# Side-chain swaps in a nanobody against an acyl carrier protein

The target, an acyl carrier protein from Betaproteobacteria: MDILTVIRDFLHDRLEIDPATIQPETTLAELQIDSLMLVELIFECEDKFHVTFERDTPAPKNIGELVVIVEEFIAESKKTEQT

The starting nanobody: QVQLVESGGGLVQAGGSLRLSCAASGSSFIFEVMGWYRQAPGKQRDFLAVINSGGSTRYADSVKGRFTISRDNAKNTAYLQMNSLKVEDTAVYYCAAAEGYFSGESYWGQGTQVTVSS

A model of the two together, with the target as the first chain:
């Protein structure tokens, strides 16, 4: 799963941001991404990957840091118990 | 232990309205974000709306103008007012809550069924 593509699709779909402007060095501030939108993205990732993240990390400054954080959450997340 | 419990689901005719509630139990803190999602049979879970502790909101385009999210911080409860309901709104509706965006935990409710008949 390509997390950068997931984030680009989310931002394009939710904010109509041109995916070409979303690079690893692009800051969250220059995209005007606020905390509400970051939690919306986290919820979407939890659903897409069927996990619940346990979070304890500093807020990322740019898209590249966000990608790394999401990849780490997925790698270390606990699976939701099956039905 | 924190639990989110959705209520207010049921059967409603197309064009009608329902108000969903999501009450948090076992929490002594106010969630930074609460939100609503839904899942129709055989489909992925869809985003509907989110609200932060200060009352700022975001909505999916498909429900903007028809659905309104709100919250009561004193009751640690979120609401989803659904107007002008359509048959395609039929789904299980899930509440979600987050303590913070990069600290704390996320919680999901078990869902409440909403069925819209023509």
């Amino acid at each position: 799963m390509d997390i950068l593509t997931v984030i680009r699709d989310f931002l394009h779909d939710r904010l109509e941001i041109d995916p070409a402007t979303i690079q690893p060095e692009t800051t969250l501030a220059e995209l005007q991404i606020d905390s509400l939108m970051l939690v919306e993205l986290i919820f979407e990732c939890e659903d897409k990957f069927h996990v619940t993240f346990e979070r304890d990390t500093p807020a990322p400054k740019n898209i590249g840091e966000l990608v790394v954080i999401v990849e780490e959450f997925i790698a270390e997340s606990k699976k939701t118990e099956q039905t | 232990q924190v639990q989110l419990v959705e209520s207010g689901g049921g059967l409603v005719q197309a064009g009608g309205s329902l108000r969903l509630s999501c009450a948090a139990s076992g929490s002594s803190f106010i969630f930074e974000v609460m939100g609503w999602y839904r899942q129709a049979p055989g489909k992925q879970r869809d985003f509907l709306a989110v609200i932060n502790s200060g009352g700022s909101t975001r909505y999916a385009d498909s429900v903007k103008g028809r659905f309104t999210i709100s919250r009561d911080n004193a009751k640690n409860t979120a609401y989803l007012q659904m107007n002008s309901l359509k048959v395609e709104d039929t789904a299980v509706y899930y509440c979600a809550a987050a303590e913070g965006y990069f600290s704390g935990e996320s919680y999901w409710g078990q869902g409440t069924q909403v069925t819209v008949s023509s």

The site centered on a helical stretch of the target, where hydrophobic Leu36, Leu38, Val39, Ile42 and Phe43 lay among acidic Glu40, Glu46 and Asp47. Target Arg14 and a loop running from Thr52 to Pro60 flanked it. The nanobody met this surface with both its framework and its CDR loops, especially CDR3.

All structures and outcomes here were computed, and none was tested in the laboratory. Numbering runs sequentially along each chain, without an antibody scheme. Each round's swaps were made in the nanobody and compared with the working design, the best one up to that point.

## Round 1: Arg58→Ile

Arg58→Ile ranked worse than the starting design and was dropped. The CDR2 arginine had lain against target Leu36 and Met37 and formed a salt bridge with Glu40, despite the nearby positive charge of Arg14. Isoleucine gave no reliable pose, suggesting that a purely hydrophobic side chain suited this charged patch poorly.

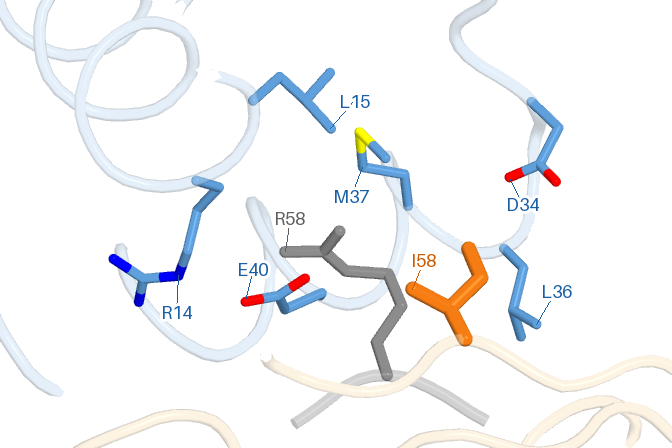
Arg58→Ile near target Arg14, Leu36, Met37 and Glu40, with the old side chain gray, the new one orange and target residues blue. Dashes in these pictures mark polar contacts in a single prediction; a bond that most other predictions lack is treated as absent in the text.

## Round 2: Gly104→Pro

The predicted effect of Gly104→Pro was strongly negative, so glycine stayed. This CDR3 residue had made a backbone hydrogen bond with target Arg55, and the variant could not be placed with confidence. Proline lacks an amide hydrogen and restricts the backbone, either of which could have disrupted pairing with the target loop.

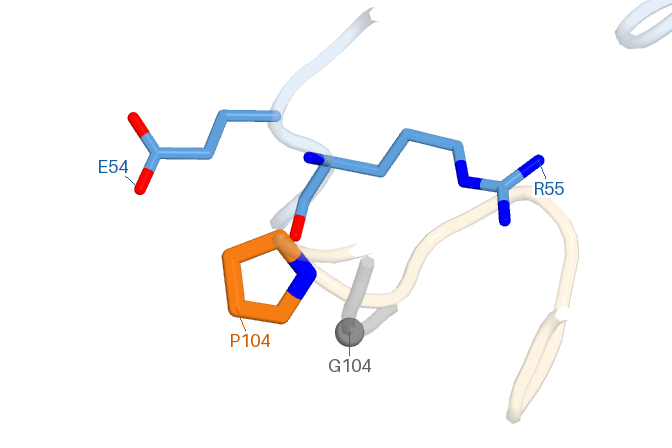
Gly104→Pro, laid onto the earlier pose, beside target Glu54 and Arg55.

## Round 3: Arg58→Asp, Ala98→Arg, Glu105→Arg

Together, these swaps scored above the starting design and became the working design. Asp58 formed a salt bridge with target Arg14, although it now sat near the like charge of Glu40. In CDR3, Ala98 had touched only target Phe43, whereas the long Arg98 also reached Val39 and Ile42. Arg105 replaced a likely repulsion from target Glu54 with a hydrogen bond to its backbone.

The loop pairing also changed: binder Gly104 traded its bond with target Arg55 for one with Asp56, and binder Ser106 paired with the backbone of target Phe53. Better charge matching and wider packing were plausible causes, but no swap could be credited alone.

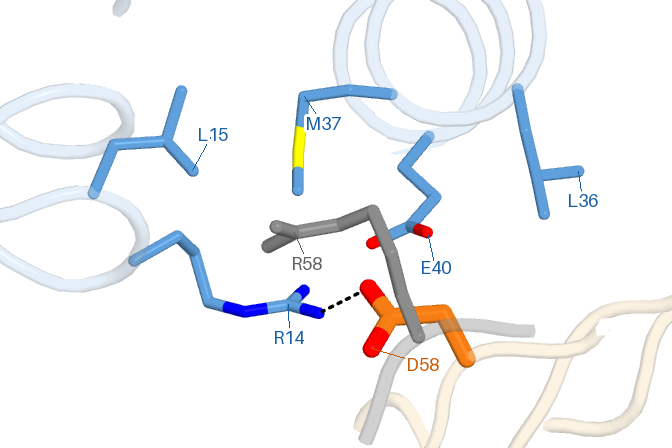
Arg58→Asp among target Arg14, Leu36, Met37 and Glu40.

## Round 4: Ser53→Thr

Ser53→Thr was computed to be favorable and was kept. Neither side chain at this CDR2 position made a lasting contact with the target, so local contacts did not explain the gain. Elsewhere, binder Ser103 settled against target Ala59 and binder Gly104 hydrogen-bonded to target Thr57, hinting at an indirect effect on CDR3.

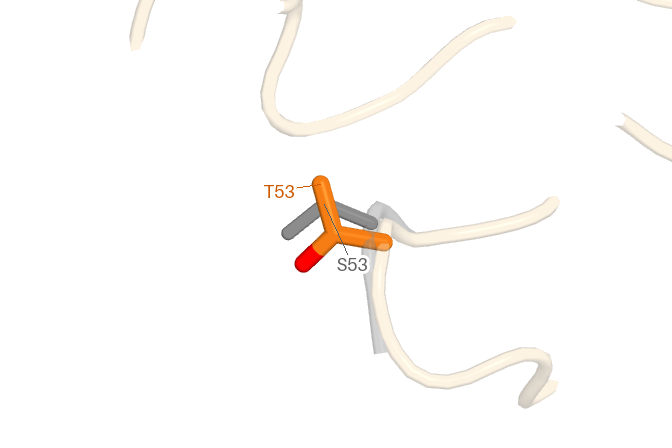
Ser53→Thr, with no target residue close enough to be drawn.

## Round 5: Phe29→Ser, Asp58→Arg, Arg98→Ser

This combination scored below the working design and was set aside. Position 29 in CDR1 had no stable target contact either way. Arg58 regained its salt bridge with target Glu40 but again faced Arg14. Ser98 hydrogen-bonded to target Arg55 and still touched Phe43, but gave up Val39 and Ile42. Either lost packing or the changed charge pairing could have been responsible.

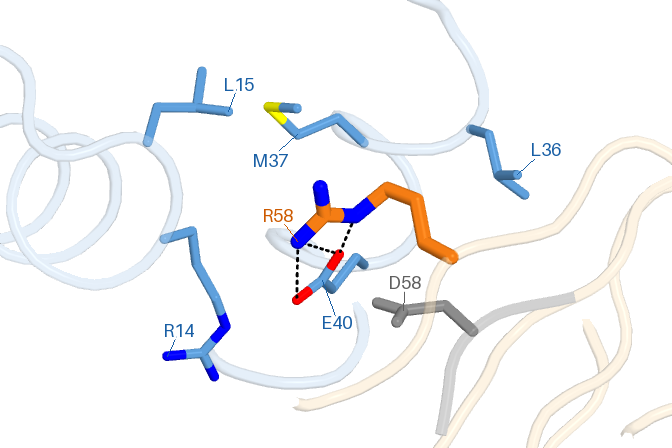
Asp58→Arg near target Arg14, Leu36, Met37 and Glu40.

## Round 6: Val33→Ala, Thr57→Ile, Ser106→Arg

These swaps were predicted to destabilize the complex severely and were discarded. No dependable pose emerged. Binder Val33, in CDR1, had covered target Leu36 and Val39, while binder Thr57 had only grazed Leu36. Binder Ser106 had hydrogen-bonded to target Glu46 and Phe53. Alanine may have left a gap, or arginine may have crowded a space suited to serine.

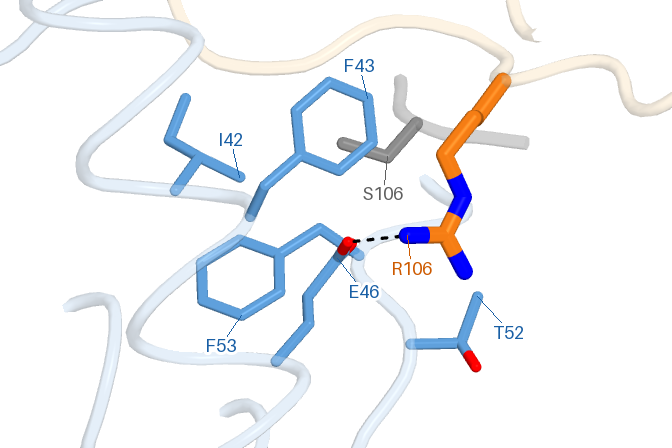
Ser106→Arg near target Phe43, Glu46, Thr52 and Phe53.

## Round 7: Thr57→Ser, Gly100→Asp, Ser106→Gly

The three swaps ranked worse, leaving the working design unchanged. Binder positions 57 and 100 had little contact before or after. Gly106 preserved the backbone pairing with target Phe53 but, lacking a hydroxyl, lost the hydrogen bond to Glu46. Binder Ser103 also left target Pro58 and Ala59. These losses apparently outweighed gains such as a salt bridge from binder Arg98 to target Glu46.

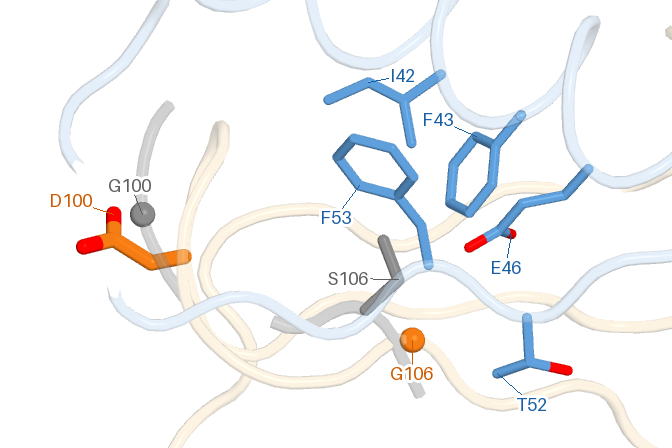
Ser106→Gly and Gly100→Asp, with target Phe43, Glu46, Thr52 and Phe53.

## Round 8: Tyr101→Asn, Phe102→Tyr, Gly104→Glu

This CDR3 set was computed to be highly unfavorable and was not kept. Asn101 still touched target Ser35, and Tyr102 still met Leu38 and Ala59. Glu104, however, lost glycine's hydrogen bonds to target Asp56 and Thr57, and neighboring binder Ser103 lost its packing. That made position 104 the likeliest cause, though it was not changed alone.

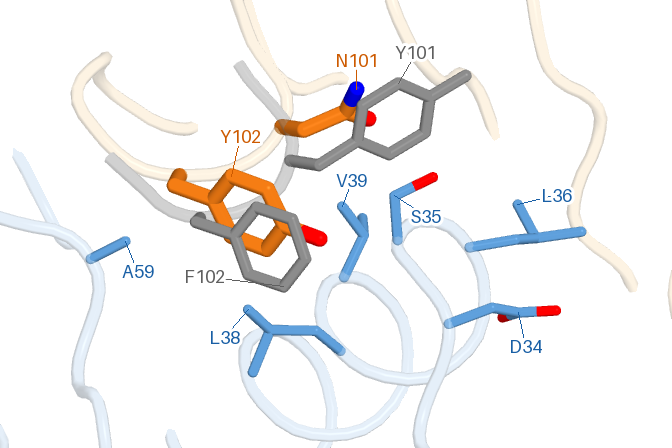
Phe102→Tyr and Tyr101→Asn near target Ser35, Leu38, Val39 and Ala59.

## Round 9: Ala97→Ile, Tyr101→Glu, Phe102→Thr

The predicted effect of these swaps was positive, and all were carried forward. Ile97, like alanine, only brushed target Phe43. Glu101 added a hydrogen bond to target Ser35, whose hydroxyl is a natural partner for a carboxylate. The smaller Thr102 kept its contact with target Leu38 but released Ala59. The CDR3 tip evidently could do without its aromatic rings.

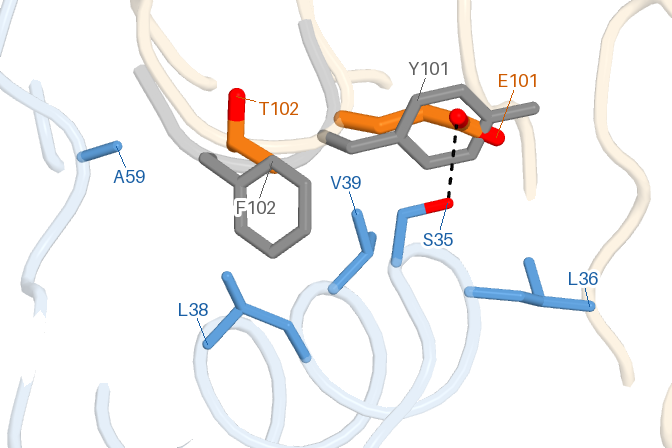
Phe102→Thr and Tyr101→Glu near target Ser35, Leu38, Val39 and Ala59.

## Round 10: Glu101→Tyr

On its own, Glu101→Tyr scored below the working design, so glutamate remained. Tyrosine added packing against target Val39 but lost the hydrogen bond to Ser35. Further along CDR3, binder Gly104 and Arg105 lost backbone bonds to target Thr57 and Glu54, respectively. The polar contact at the tip may have helped position the rest of the loop.

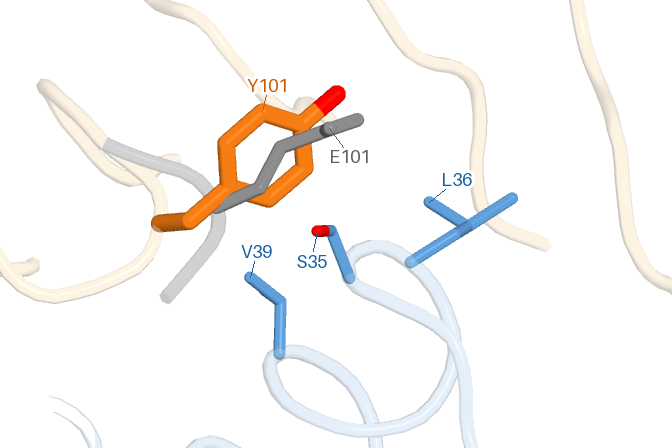
Glu101→Tyr beside target Ser35, Leu36 and Val39.

## Round 11: Asn52→Asp, Ile97→Ala, Glu101→Tyr

This set ranked about level with the working design and did not replace it. Tyr101 again exchanged the hydrogen bond to target Ser35 for contact with Val39. Binder positions 52 and 97 remained at the fringes of target Leu36 and Phe43. One or both of those swaps apparently offset the cost of tyrosine, but their contacts did not reveal how.

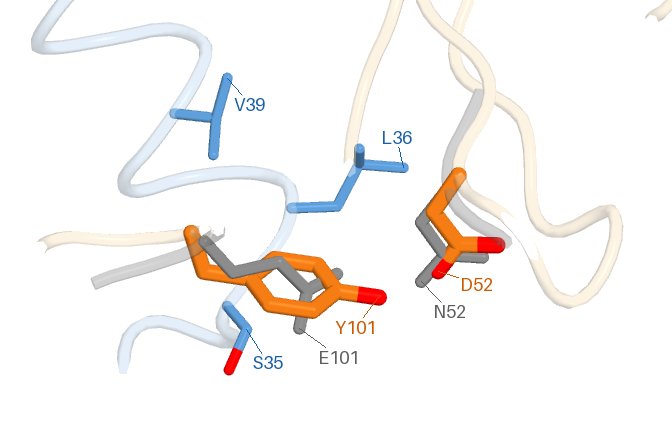
Glu101→Tyr and Asn52→Asp, with target Ser35, Leu36 and Val39.

## Round 12: Val33→Leu, Ser56→Val, Arg105→Glu

These swaps ranked far worse and were dropped. Leu33 extended to target Phe43 while binder Val50 lost contact with that ring, so leucine may have displaced its neighbor. Binder position 56 stayed marginal. Glu105 lost arginine's contacts with target Glu54 and Arg55, plausibly because a negative charge was unwelcome beside acidic Glu54 and Asp56.

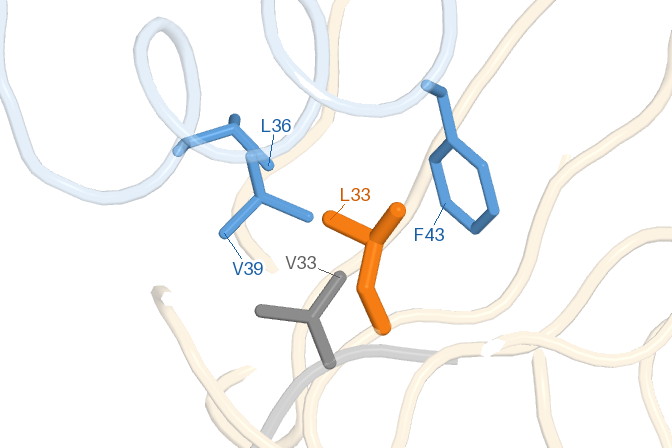
Val33→Leu against target Leu36, Val39 and Phe43.

## Round 13: Asp58→Glu, Arg98→Ser, Thr102→Tyr

The computed effect here was strongly unfavorable, and the working design stood. The nanobody shifted on the target. Glu58 kept aspartate's charge but lost the salt bridge to target Arg14, Ser98 left the hydrophobic patch, and Tyr102 moved from target Leu38 to Ile33 and Asp34. With the whole pose displaced, any of these changes could have been cause or consequence.

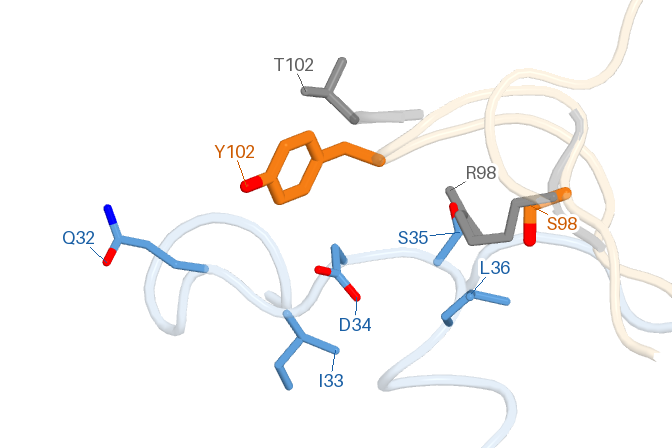
Thr102→Tyr and Arg98→Ser near target Ile33, Asp34 and Ser35, with the old binder laid onto the new pose.

## Round 14: Gly104→Ile, Arg105→Trp, Ser106→Asn

This run of swaps scored far below the working design and was discarded. The nanobody adopted a different pose, with Ile104 against target Ile42, Phe53, Thr57 and Ala59, and Trp105 on Val39. Bonds to target Glu54 and Asp56 disappeared, and Asn106 lost serine's bonds to Glu46 and Phe53. Added hydrophobic contact apparently could not replace that polar network.

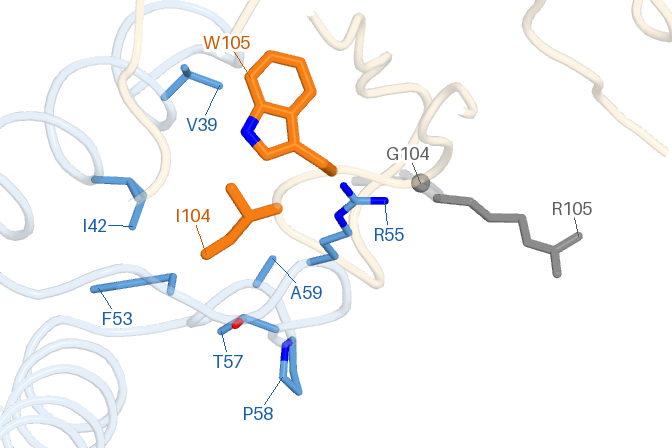
Gly104→Ile and Arg105→Trp near target Val39, Ile42, Phe53 and Thr57, with the old binder laid onto the new pose.

## Round 15: Glu101→His, Arg105→Tyr, Tyr107→His

These changes were predicted to destabilize the complex greatly and were not retained. The pose was too uncertain to assign new contacts. Binder Tyr107 had scarcely met target Thr52, whereas Glu101 and Arg105 had hydrogen-bonded to target Ser35 and Glu54. Replacing both of those charged side chains with rings seemed the more likely problem.

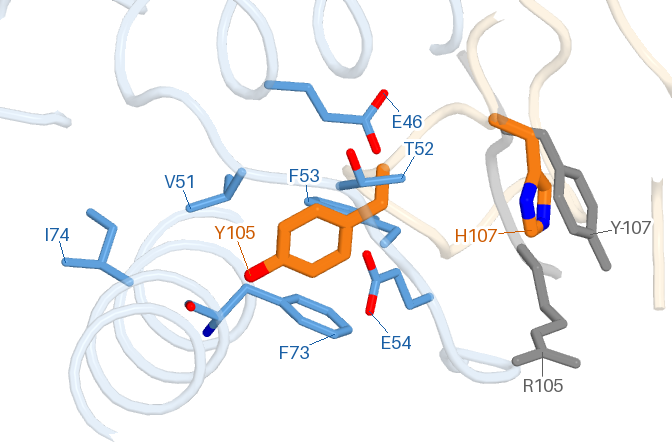
Arg105→Tyr and Tyr107→His, laid onto the earlier pose, near target Thr52, Phe53 and Glu54.

## Round 16: Val50→Thr, Asn52→Lys, Gly100→Asn

The predicted effect of this trio was sharply negative, and it was set aside. Again no trustworthy pose resulted. Binder Val50, in CDR2, had rested on target Leu36, Glu40 and Phe43, while Asn52 and Gly100 were peripheral. Threonine has valine's shape but may have buried a hydroxyl among hydrophobic neighbors, although the other swaps could not be ruled out.

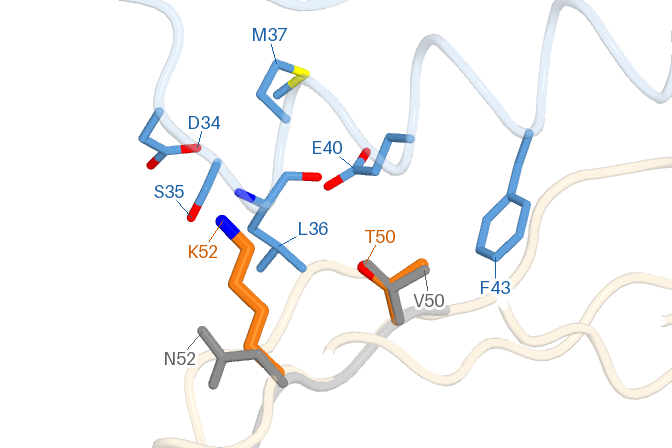
Val50→Thr and Asn52→Lys, laid onto the earlier pose, near target Leu36, Met37, Glu40 and Phe43.

## Round 17: Ile97→Ala, Gly100→Leu

The pair ranked better and became the working design. Ala97 only skimmed target Phe43, as isoleucine had, and Leu100 made no persistent contact. Binder Thr102 gained packing on target Ser35, while binder Arg105 lost its bond to the backbone of target Glu54. The contacts offered no clear explanation, though a change in CDR3's preferred shape was possible.

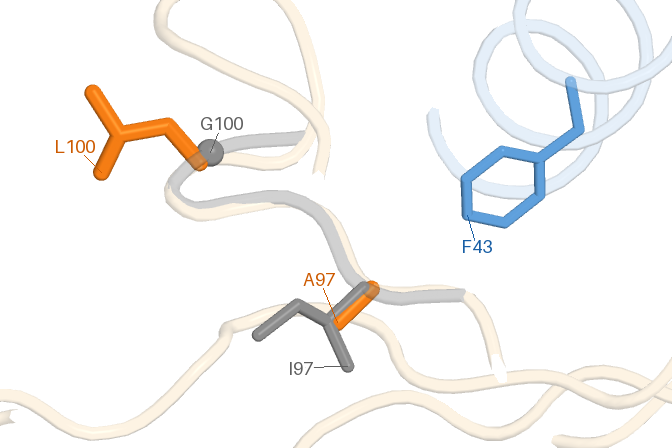
Ile97→Ala and Gly100→Leu, with target Phe43.

## The resulting design

The design from round 17 was the best overall, ranking far above the start with a confidently predicted interface. It carried Ser53→Thr, Arg58→Asp, Ala98→Arg, Gly100→Leu, Tyr101→Glu, Phe102→Thr and Glu105→Arg.

Its sequence: QVQLVESGGGLVQAGGSLRLSCAASGSSFIFEVMGWYRQAPGKQRDFLAVINTGGSTDYADSVKGRFTISRDNAKNTAYLQMNSLKVEDTAVYYCAARELETSGRSYWGQGTQVTVSS

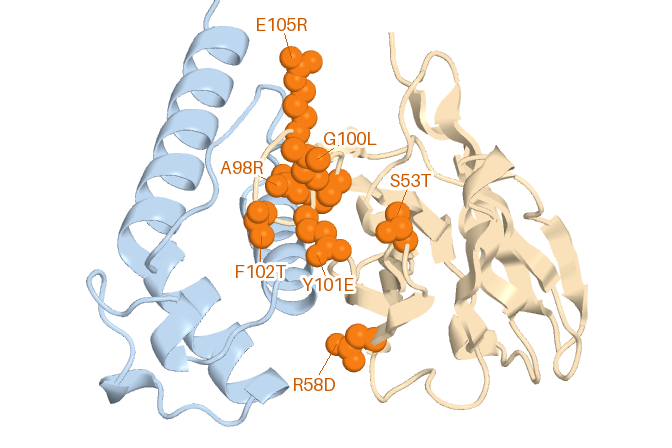
The final complex, with the target pale blue, the binder pale orange and side chains that differ from the start as orange spheres.

## What this target wants from a binder

The predictions favor hydrophobic cover for target Leu36, Val39, Ile42 and Phe43. Binder Val33, Val50, Ala96 and the long side chain of Arg98 supplied it, along with framework Tyr37 and Trp108. The framework, which was never varied, also paired Arg45 with target Asp47 and laid Phe47 against target Arg14 and Glu40.

Around that core, they favor matched polar partners: binder Asp58 for target Arg14, Glu101 for target Ser35, and Arg105, which ended in a salt bridge with target Asp56. A modest threonine sufficed at binder position 102. Along the target loop, they favor binder Gly104 pairing with Thr57, and a small hydroxyl-bearing Ser106 bonding to both Glu46 and the Phe53 backbone. Binder Thr53 was also favored, despite having no steady contact.

The clearest things to avoid, each tested singly, are proline at binder position 104, isoleucine at 58 and tyrosine in place of Glu101. Evidence from grouped swaps also argues, less firmly, against resizing Val33, making Val50 polar, shortening Arg98, placing an acid or a ring at 105, and replacing Gly104 or Ser106.